Biochemist: The target is a DUF4178 domain-containing protein from an unclassified Nocardioides: MWTFRSSSPDEETRIVTTVTDRSRVVQGVRCVVVHDVESTLDGEVLEDTWDWYAQDVDGNVWYFGEDTTAYEDGTSSKEGSWETGVDGAQAGIVMPADPQPGDEYAQEFYAGEAEDRGQVLRVDGRHPQVPATYGALVVTRDTTPLEPKLVERKYYARGVGVVHEETVRGGRESVRLVSVRPNSST

The starting binder is a nanobody, numbered sequentially along its chain: QVQLVESGGGLVQPGGSLRLSCAASGSISSFLAVGWYRQAPGEQRESVASMDYYGDTNYADSVKGRFTISRDNAKNTVALQMNSLKPEDTAVYYCHAFTLSRYGSVNYWGQGTQVTVSS

Predicted structure:
């Protein structure tokens, strides 16, 4: 269970990511189901997302789809939800097995709805707000043609996953990893 | 680049059995999934049975307990044993293989084989 703090000039939120014991079969592939909940610090749910991931035989981590519910003013929206093989949607890479600077990949593709792309910038990165004990970081540039003025960076630590995200153009948000805990078992 | 060729379709009476076979022109051992889909006239193609890279199977609810998928990596074949056939199983059956490239999903489809269940 990963807990993140998301911060912008006007708001802070909490994101809790849980790798569940559920699976979903997508195009014949058994995917791990990951649950993401973004909430206000007071506990109001803003977004509730179920994601599907699987590794290929080479160890690349692929993103197969998501079921997203966003809440605003007493209403909800499923916008941004997609699944590989439905309406032409395609899986993409979220992390290459052996990332190298300059690697470029689609993270998802559902035309007009989900078109995130990644590019590996560095594999020896650091960030002032990430403890050096995480070691060398893989740094990616994250973009989408759907919002061409928006540029983000993600920072990945080996054995942990994402430890920091930030908007570097088109906004002023950041996301930091606060804690990693075992799921709510014993 | 991989070609899939189905065989074993035909006409059968209700309650009968058929075994479909799919021969691949290349190795199937590295595919993330192999399986069978079917399409009746005027309907969308639907998944019938699949087996992932690790050997785990999945079946449509309508065929559970009657159909069994198997794979022989040494022979590059995928099979579907269909028992207790019903008129509702009448369709063209397609062999399917799924893998991923660096740039997205890669699907291979056979030409299809007709299965007709009729009294």
């Amino acid at each position: 269970m990963w807990t993140f703090r998301s911060s912008s000039p006007d708001e802070e939120t909490r994101i809790v990511t849980t790798v569940t014991d559920r699976s979903r079969v997508v195009q014949g592939v058994r995917c791990v189901v990951v649950h993401d909940v973004e909430s206000t610090l007071d506990g109001e749910v803003l977004e509730d997302t179920w994601d599907w991931y699987a590794q290929d035989v080479d160890g690349n981590v692929w993103y197969f789809g998501e079921d997203t519910t966003a809440y605003e003013d007493g209403t909800s929206s499923k916008e941004g939800s997609w699944e590989t093989g439905v309406d032409g949607a395609q899986a993409g890479i979220v992390m290459p097995a052996d990332p190298q600077p300059g690697d470029e990949y689609a993270q998802e593709f559902y035309a007009g709805e989900a078109e995130d792309r990644g590019q590996v910038l560095r594999v020896d990165g650091r960030h002032p707000q990430v403890p050096a004990t995480y070691g060398a970081l893989v740094v990616t540039r994250d973009t989408t043609p759907l919002e061409p003025k928006l540029v983000e960076r993600k920072y990945y630590a080996r054995g942990v996953g994402v430890v920091h995200e930030e908007t570097v153009r088109g906004g002023r948000e950041s996301v930091r990893l606060v804690s990693v805990r075992p799921n709510s078992s014993t | 680049q991989v070609q899939l060729v189905e065989s074993g379709g035909g006409l059968v009476q209700p309650g009968g059995s058929l075994r479909l076979s799919c021969a691949a022109s290349g190795s199937i051992s590295s595919f993330l999934a192999v399986g069978w889909y079917r399409q009746a006239p005027g309907e969308q193609r639907e998944s019938v049975a699949s087996m992932d890279y690790y050997g785990d199977t999945n079946y449509a609810d309508s065929v559970k307990g009657r159909f069994t998928i198997s794979r022989d990596n040494a022979k590059n074949t995928v099979a579907l044993q269909m028992n207790s056939l019903k008129p509702e199983d009448t369709a063209v059956y397609y062999c399917h293989a799924f893998t991923l490239s660096r740039y997205g999903s890669v699907n291979y489809w056979g030409q299809g084989t007709q299965v007709t269940v009729s009294s």

Where does it sit?

Structural biologist: The structures are predicted, and each binding outcome is computed from their interfaces rather than measured. The site spans several strands and adjoining loops. In CDR1, L32 rests on target V29 and D56, and A33 on G28. In CDR2, Y53 meets target V57, and N58 meets V25. In CDR3, F98 lies against target Q27, V29, F64 and T84, and L100 against W62 and F64.

Biochemist: The first trial combines Y54→W and N58→F. Y54 has no stable partner, while N58 touches target V25. What happens?

Structural biologist: Predicted binding is improved, so this becomes the parent, the design that subsequent trials build on and are compared with. W54 grazes target Q55, and F58 covers V25 and R30. Its ring plausibly suits the valine and the arginine's hydrocarbon stem, though either substitution could be responsible.

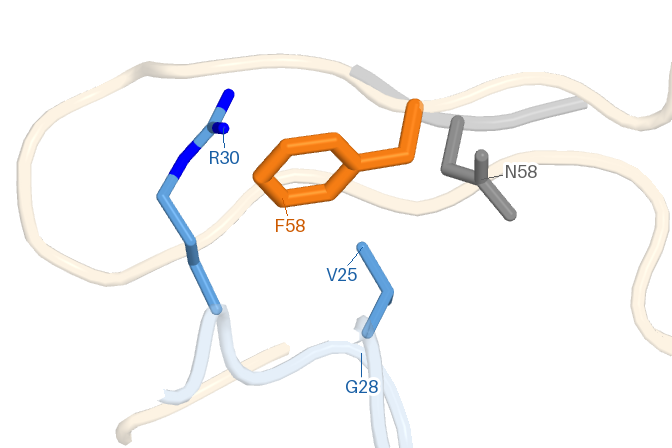
N58→F near target V25, G28 and R30, with the old side chain gray, the new one orange and target residues blue. In every panel, a dashed line is a polar contact in that particular model; a bond that most other predictions lack is treated as absent in the text.

Biochemist: Binder N107 just brushes target Q27. What about N107→H?

Structural biologist: The predicted effect is strongly negative, and the nanobody cannot be placed reliably. The bulkier ring may fit poorly, but so light a contact hardly explains the result.

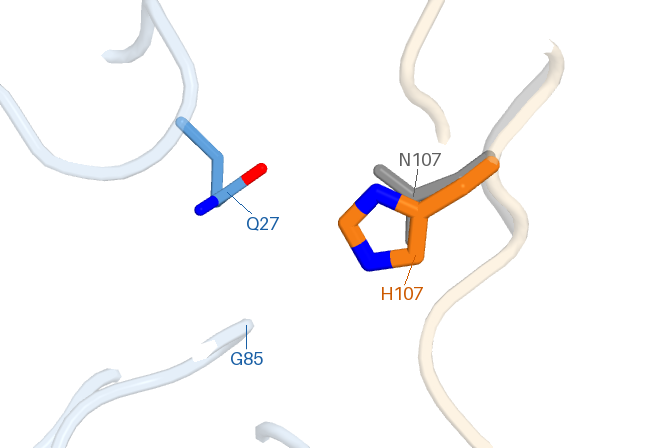
N107→H near target Q27 and G85.

Biochemist: And G104→P, where glycine skims target W62, Q90 and A91?

Structural biologist: Predicted binding is greatly reduced, again with no dependable pose. Proline restricts the backbone and may prevent a shape that CDR3 needs.

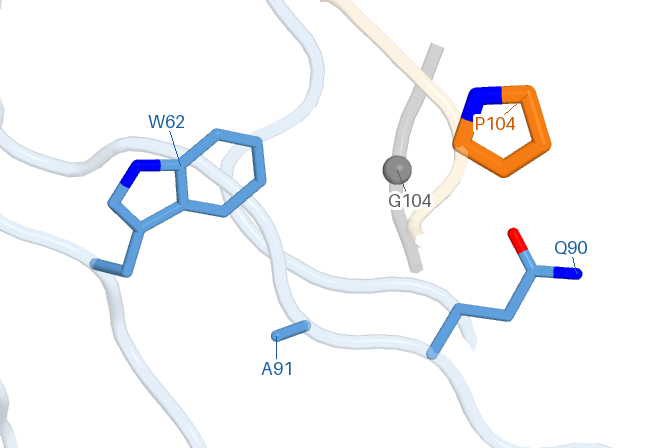
G104→P near target W62, Q90 and A91.

Biochemist: How does W54→H fare, given that tryptophan only grazes target Q55?

Structural biologist: It sharply reduces predicted binding. H54 finds no lasting contact. Binder Y53 gains a hydrogen bond to the target's Q55 backbone, but binder H96 loses one to Q27. Perhaps the larger ring helps seat the loops indirectly.

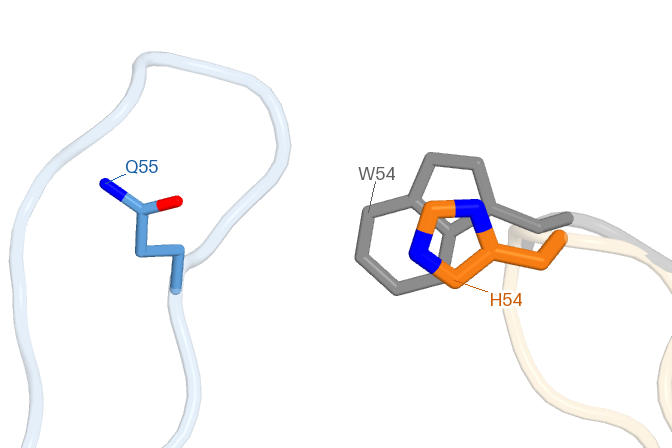
W54→H near target Q55.

Biochemist: Next come L32→M and T99→R. L32 rests on target V29 and D56, and T99 has no consistent contact.

Structural biologist: The predicted effect is positive, and both enter the parent. M32 keeps leucine's partners, while R99 stays unengaged. Flexible methionine might fit more comfortably, but the contacts do not reveal which substitution helps.

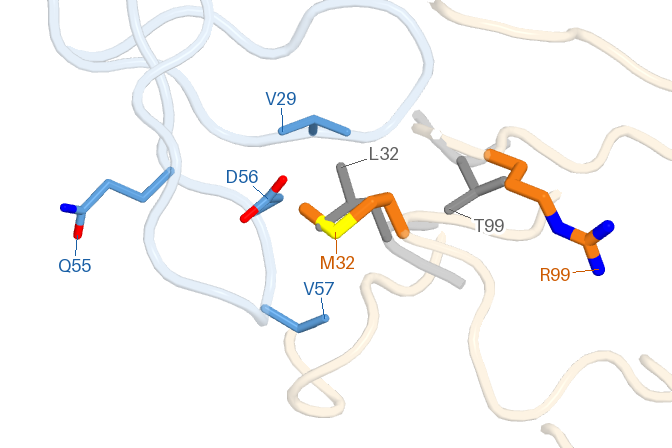
L32→M and T99→R, with target V29, Q55, D56 and V57.

Biochemist: What does M32→I do at that contact with target V29 and D56?

Structural biologist: Predicted binding is essentially unchanged, so methionine stays. I32 retains only V29. Binder L100 picks up target D56, F98 loses target T84, and the hydrogen bond to Q27 passes from binder H96 to N107. These exchanges may cancel out.

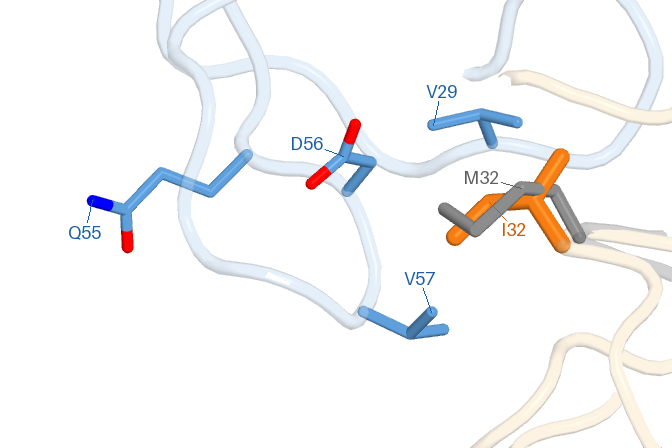
M32→I near target V29, Q55, D56 and V57.

Biochemist: And G104→P on this parent, where glycine lightly touches target W62 and A91?

Structural biologist: Predicted binding is reduced. P104 merely brushes target Q90. Binder L100 gains target D56, and Y103 gains W62 and G92, but the cost of a constrained backbone may outweigh those additions.

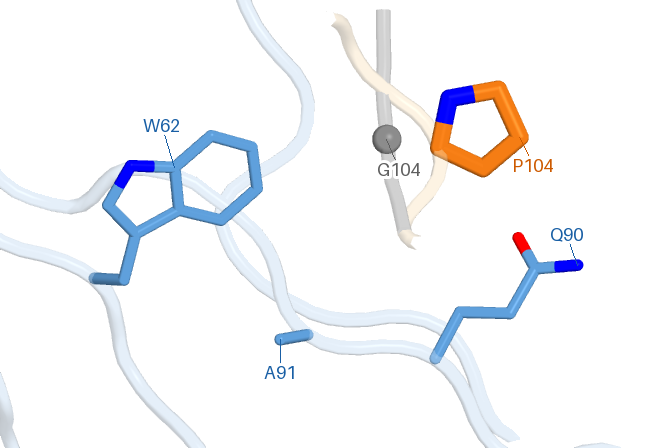
G104→P with target W62, Q90 and A91.

Biochemist: Another trial pairs F58→L with G104→R. F58 covers target V25 and R30, and G104 skims W62 and A91.

Structural biologist: Together they have a negative predicted effect. L58 holds V25 but loses R30, R104 only grazes target W62, Q90 and A91, and binder N107 settles against Q27. Reduced coverage at 58 is a plausible cause, although arginine may contribute.

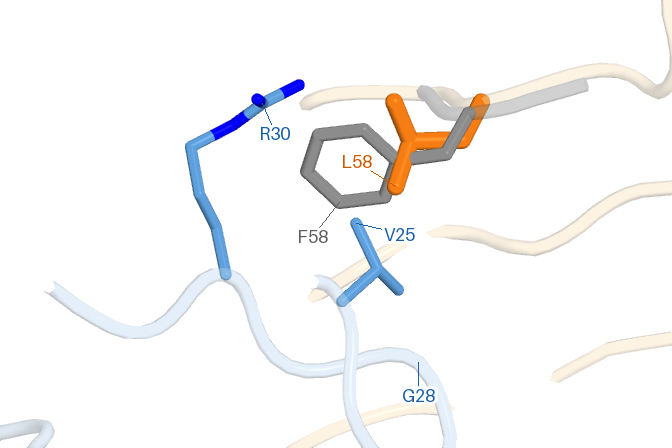
F58→L near target V25, G28 and R30.

Biochemist: What about A33→L with W54→Y? A33 sits against target G28, and in this parent W54 rests on V57.

Structural biologist: Predicted binding is much reduced, and no trustworthy arrangement emerges. An alanine facing glycine probably lies close to the target backbone, leaving little room for leucine. Losing tryptophan could also matter, as the histidine trial suggests.

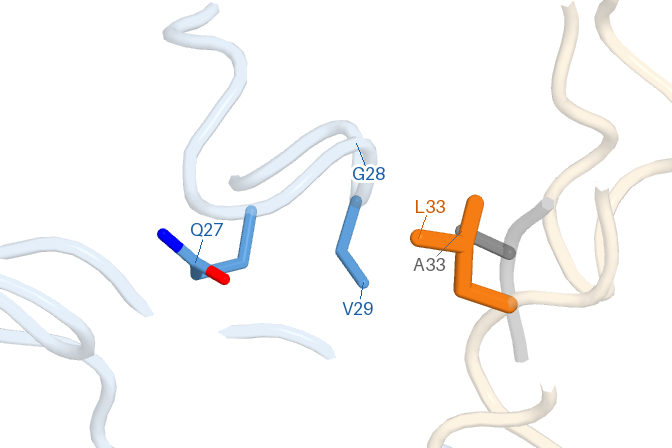
A33→L near target Q27, G28 and V29.

Biochemist: Now S101→D and S105→R. Both serines make faint contacts, S101 with target W62, and S105 with T84, Q90 and A91.

Structural biologist: There is a large negative predicted effect, and the nanobody sits differently. D101 skims target W62, F64 and A91, while R105 lies against G28 and hydrogen-bonds to its backbone. New charges beside a largely nonpolar patch may disfavor the original placement, though neither is tested alone.

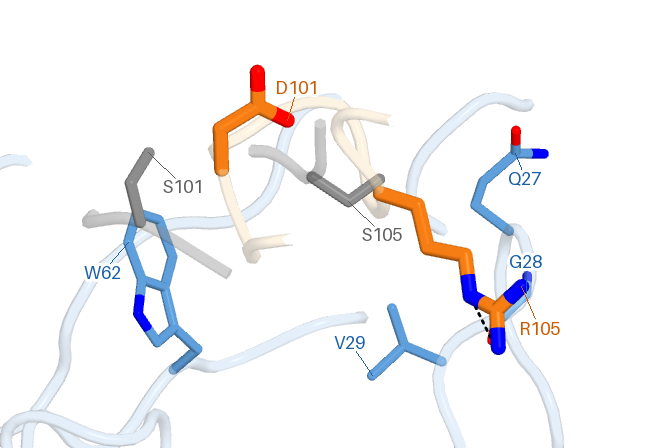
S105→R and S101→D with target Q27, G28, V29 and W62, the old binder superimposed on the new pose.

Biochemist: What follows from Y53→G and F98→W? Y53 meets target V57, and F98 nestles among Q27, V29, F64 and T84.

Structural biologist: A steep reduction in predicted binding. G53 scarcely reaches V57. W98 keeps phenylalanine's partners and hydrogen-bonds to the Q27 backbone. Binder M32 gains target F64, F58 gains G28, and W54 bonds to the Q55 backbone, but binder H96 loses its Q27 bond and L100 leaves F64. Removing one ring and enlarging another may unsettle the fit despite the additions.

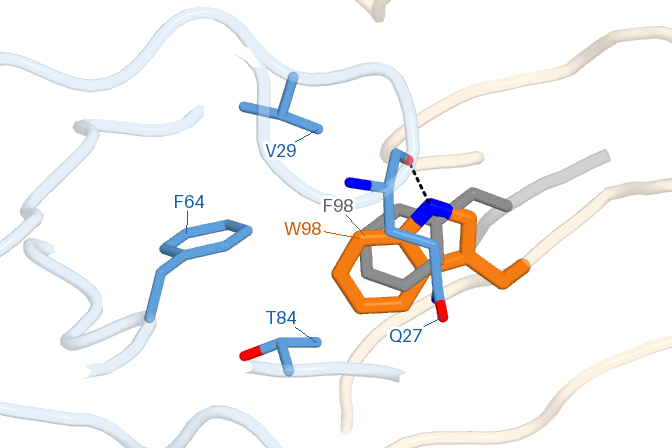
F98→W among target Q27, V29, F64 and T84.

Biochemist: And F98→P with L100→I? F98 has those same partners, and L100 lies on target W62 and F64.

Structural biologist: Predicted binding is severely reduced, with no convincing pose. Proline removes the aromatic ring, and isoleucine branches nearer the backbone. Either might spoil CDR3's fit against this hydrophobic surface.

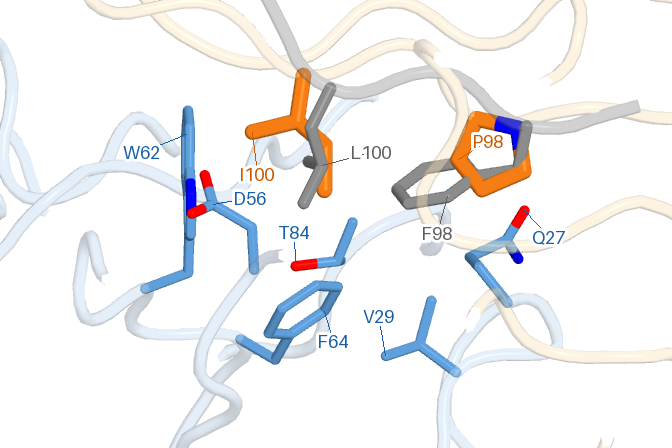
F98→P and L100→I with target Q27, V29, D56, W62, F64 and T84.

Biochemist: Binder Y103 has no persistent target contact. Does Y103→F matter?

Structural biologist: It leaves predicted binding about the same, and the parent keeps tyrosine. F103 is equally unengaged, so the hydroxyl seems to contribute little in this setting.

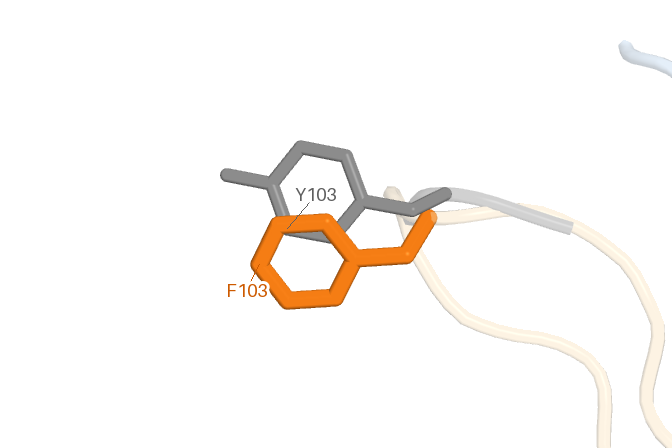
Y103→F, with no target residue close enough to draw.

Biochemist: What about G104→L, at the glycine that skims target W62 and A91?

Structural biologist: Predicted binding is improved, and leucine joins the parent. L104 reaches target Q90, A106 and F109. Binder Y103 now rests on A106 and hydrogen-bonds to target R117, while L100 gains target D56. Leucine probably anchors the loop on a nonpolar patch, without proline's rigidity or arginine's charge.

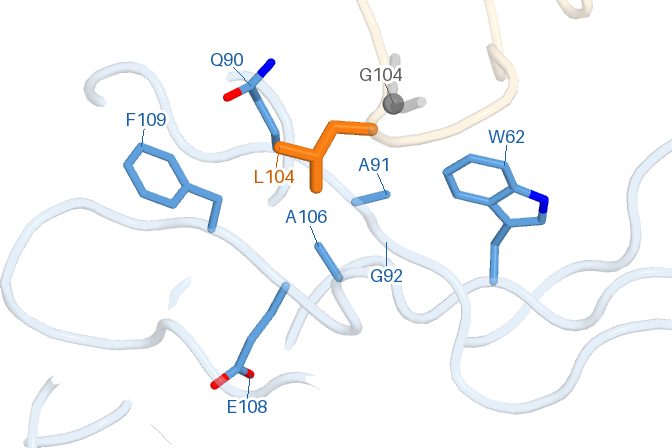
G104→L with target W62, Q90, A91, A106 and F109.

Biochemist: Then F98→S and L104→Q. F98 contacts target Q27, V29, F64 and T84, and L104 contacts Q90, A106 and F109.

Structural biologist: The predicted effect is heavily negative. S98 only brushes Q27 and V29, and Q104 grazes target W62. Binder R102 gains a salt bridge to target D103, S105 meets W62, and N107 hydrogen-bonds to Q27. However, binder H96 loses its Q27 bond, and Y103 loses A106 and R117. The polar gains apparently cannot replace hydrophobic packing, though each substitution's share is unknown.

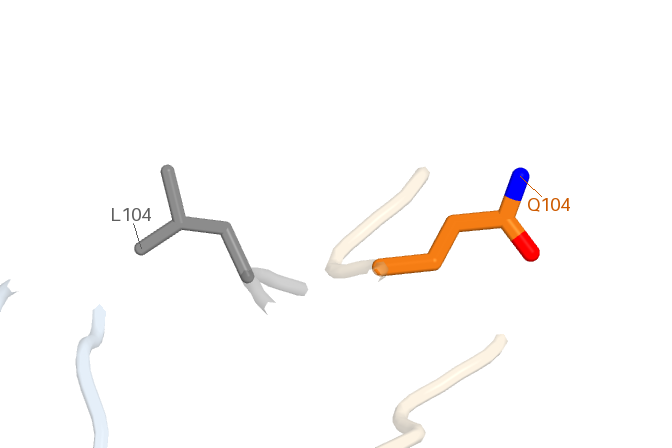
L104→Q, with the old binder superimposed on the new pose and no target residue close enough to draw.

Biochemist: Which design is best overall?

Structural biologist: The one carrying L32→M, Y54→W, N58→F, T99→R and G104→L. Its predicted binding is greatly improved over the start, and its interface is modelled with confidence: QVQLVESGGGLVQPGGSLRLSCAASGSISSFMAVGWYRQAPGEQRESVASMDYWGDTFYADSVKGRFTISRDNAKNTVALQMNSLKPEDTAVYYCHAFRLSRYLSVNYWGQGTQVTVSS

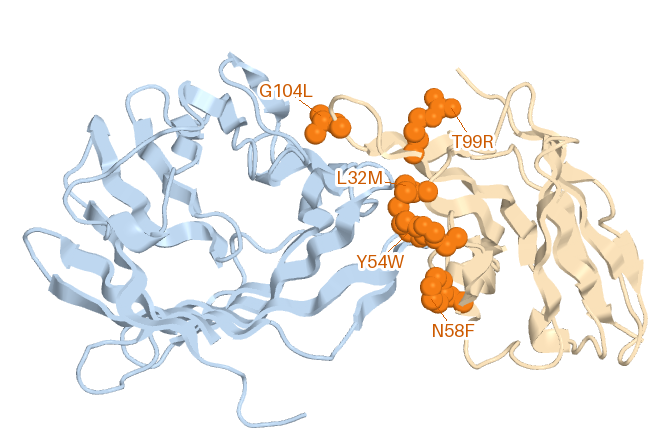
The final complex, target pale blue and binder pale orange, with side chains that differ from the start as orange spheres.

Biochemist: So what does this target want from a binder?

Structural biologist: The predictions favor a hydrophobic center, with binder F98 and L100 covering target V29, W62 and F64, extended by leucine at 104 toward target A106 and F109. Hydrogen bonds surround it, from binder H96 to target Q27, Y103 to R117, and S105 to Q90 and A91.

In CDR1, they favor methionine or isoleucine at 32 against target V29, and probably a small residue at 33 against G28. In CDR2, they favor aromatics: Y53 and W54 on target V57, and F58 across V25 and R30. Several of these preferences rest on paired substitutions and remain tentative.

They disfavor proline at binder position 104, histidine at 54 or 107, and charges introduced together at 101 and 105. Every pair that replaces F98 also fares poorly, even when it adds hydrogen bonds, so the predictions favor extending the interface while preserving its central packing.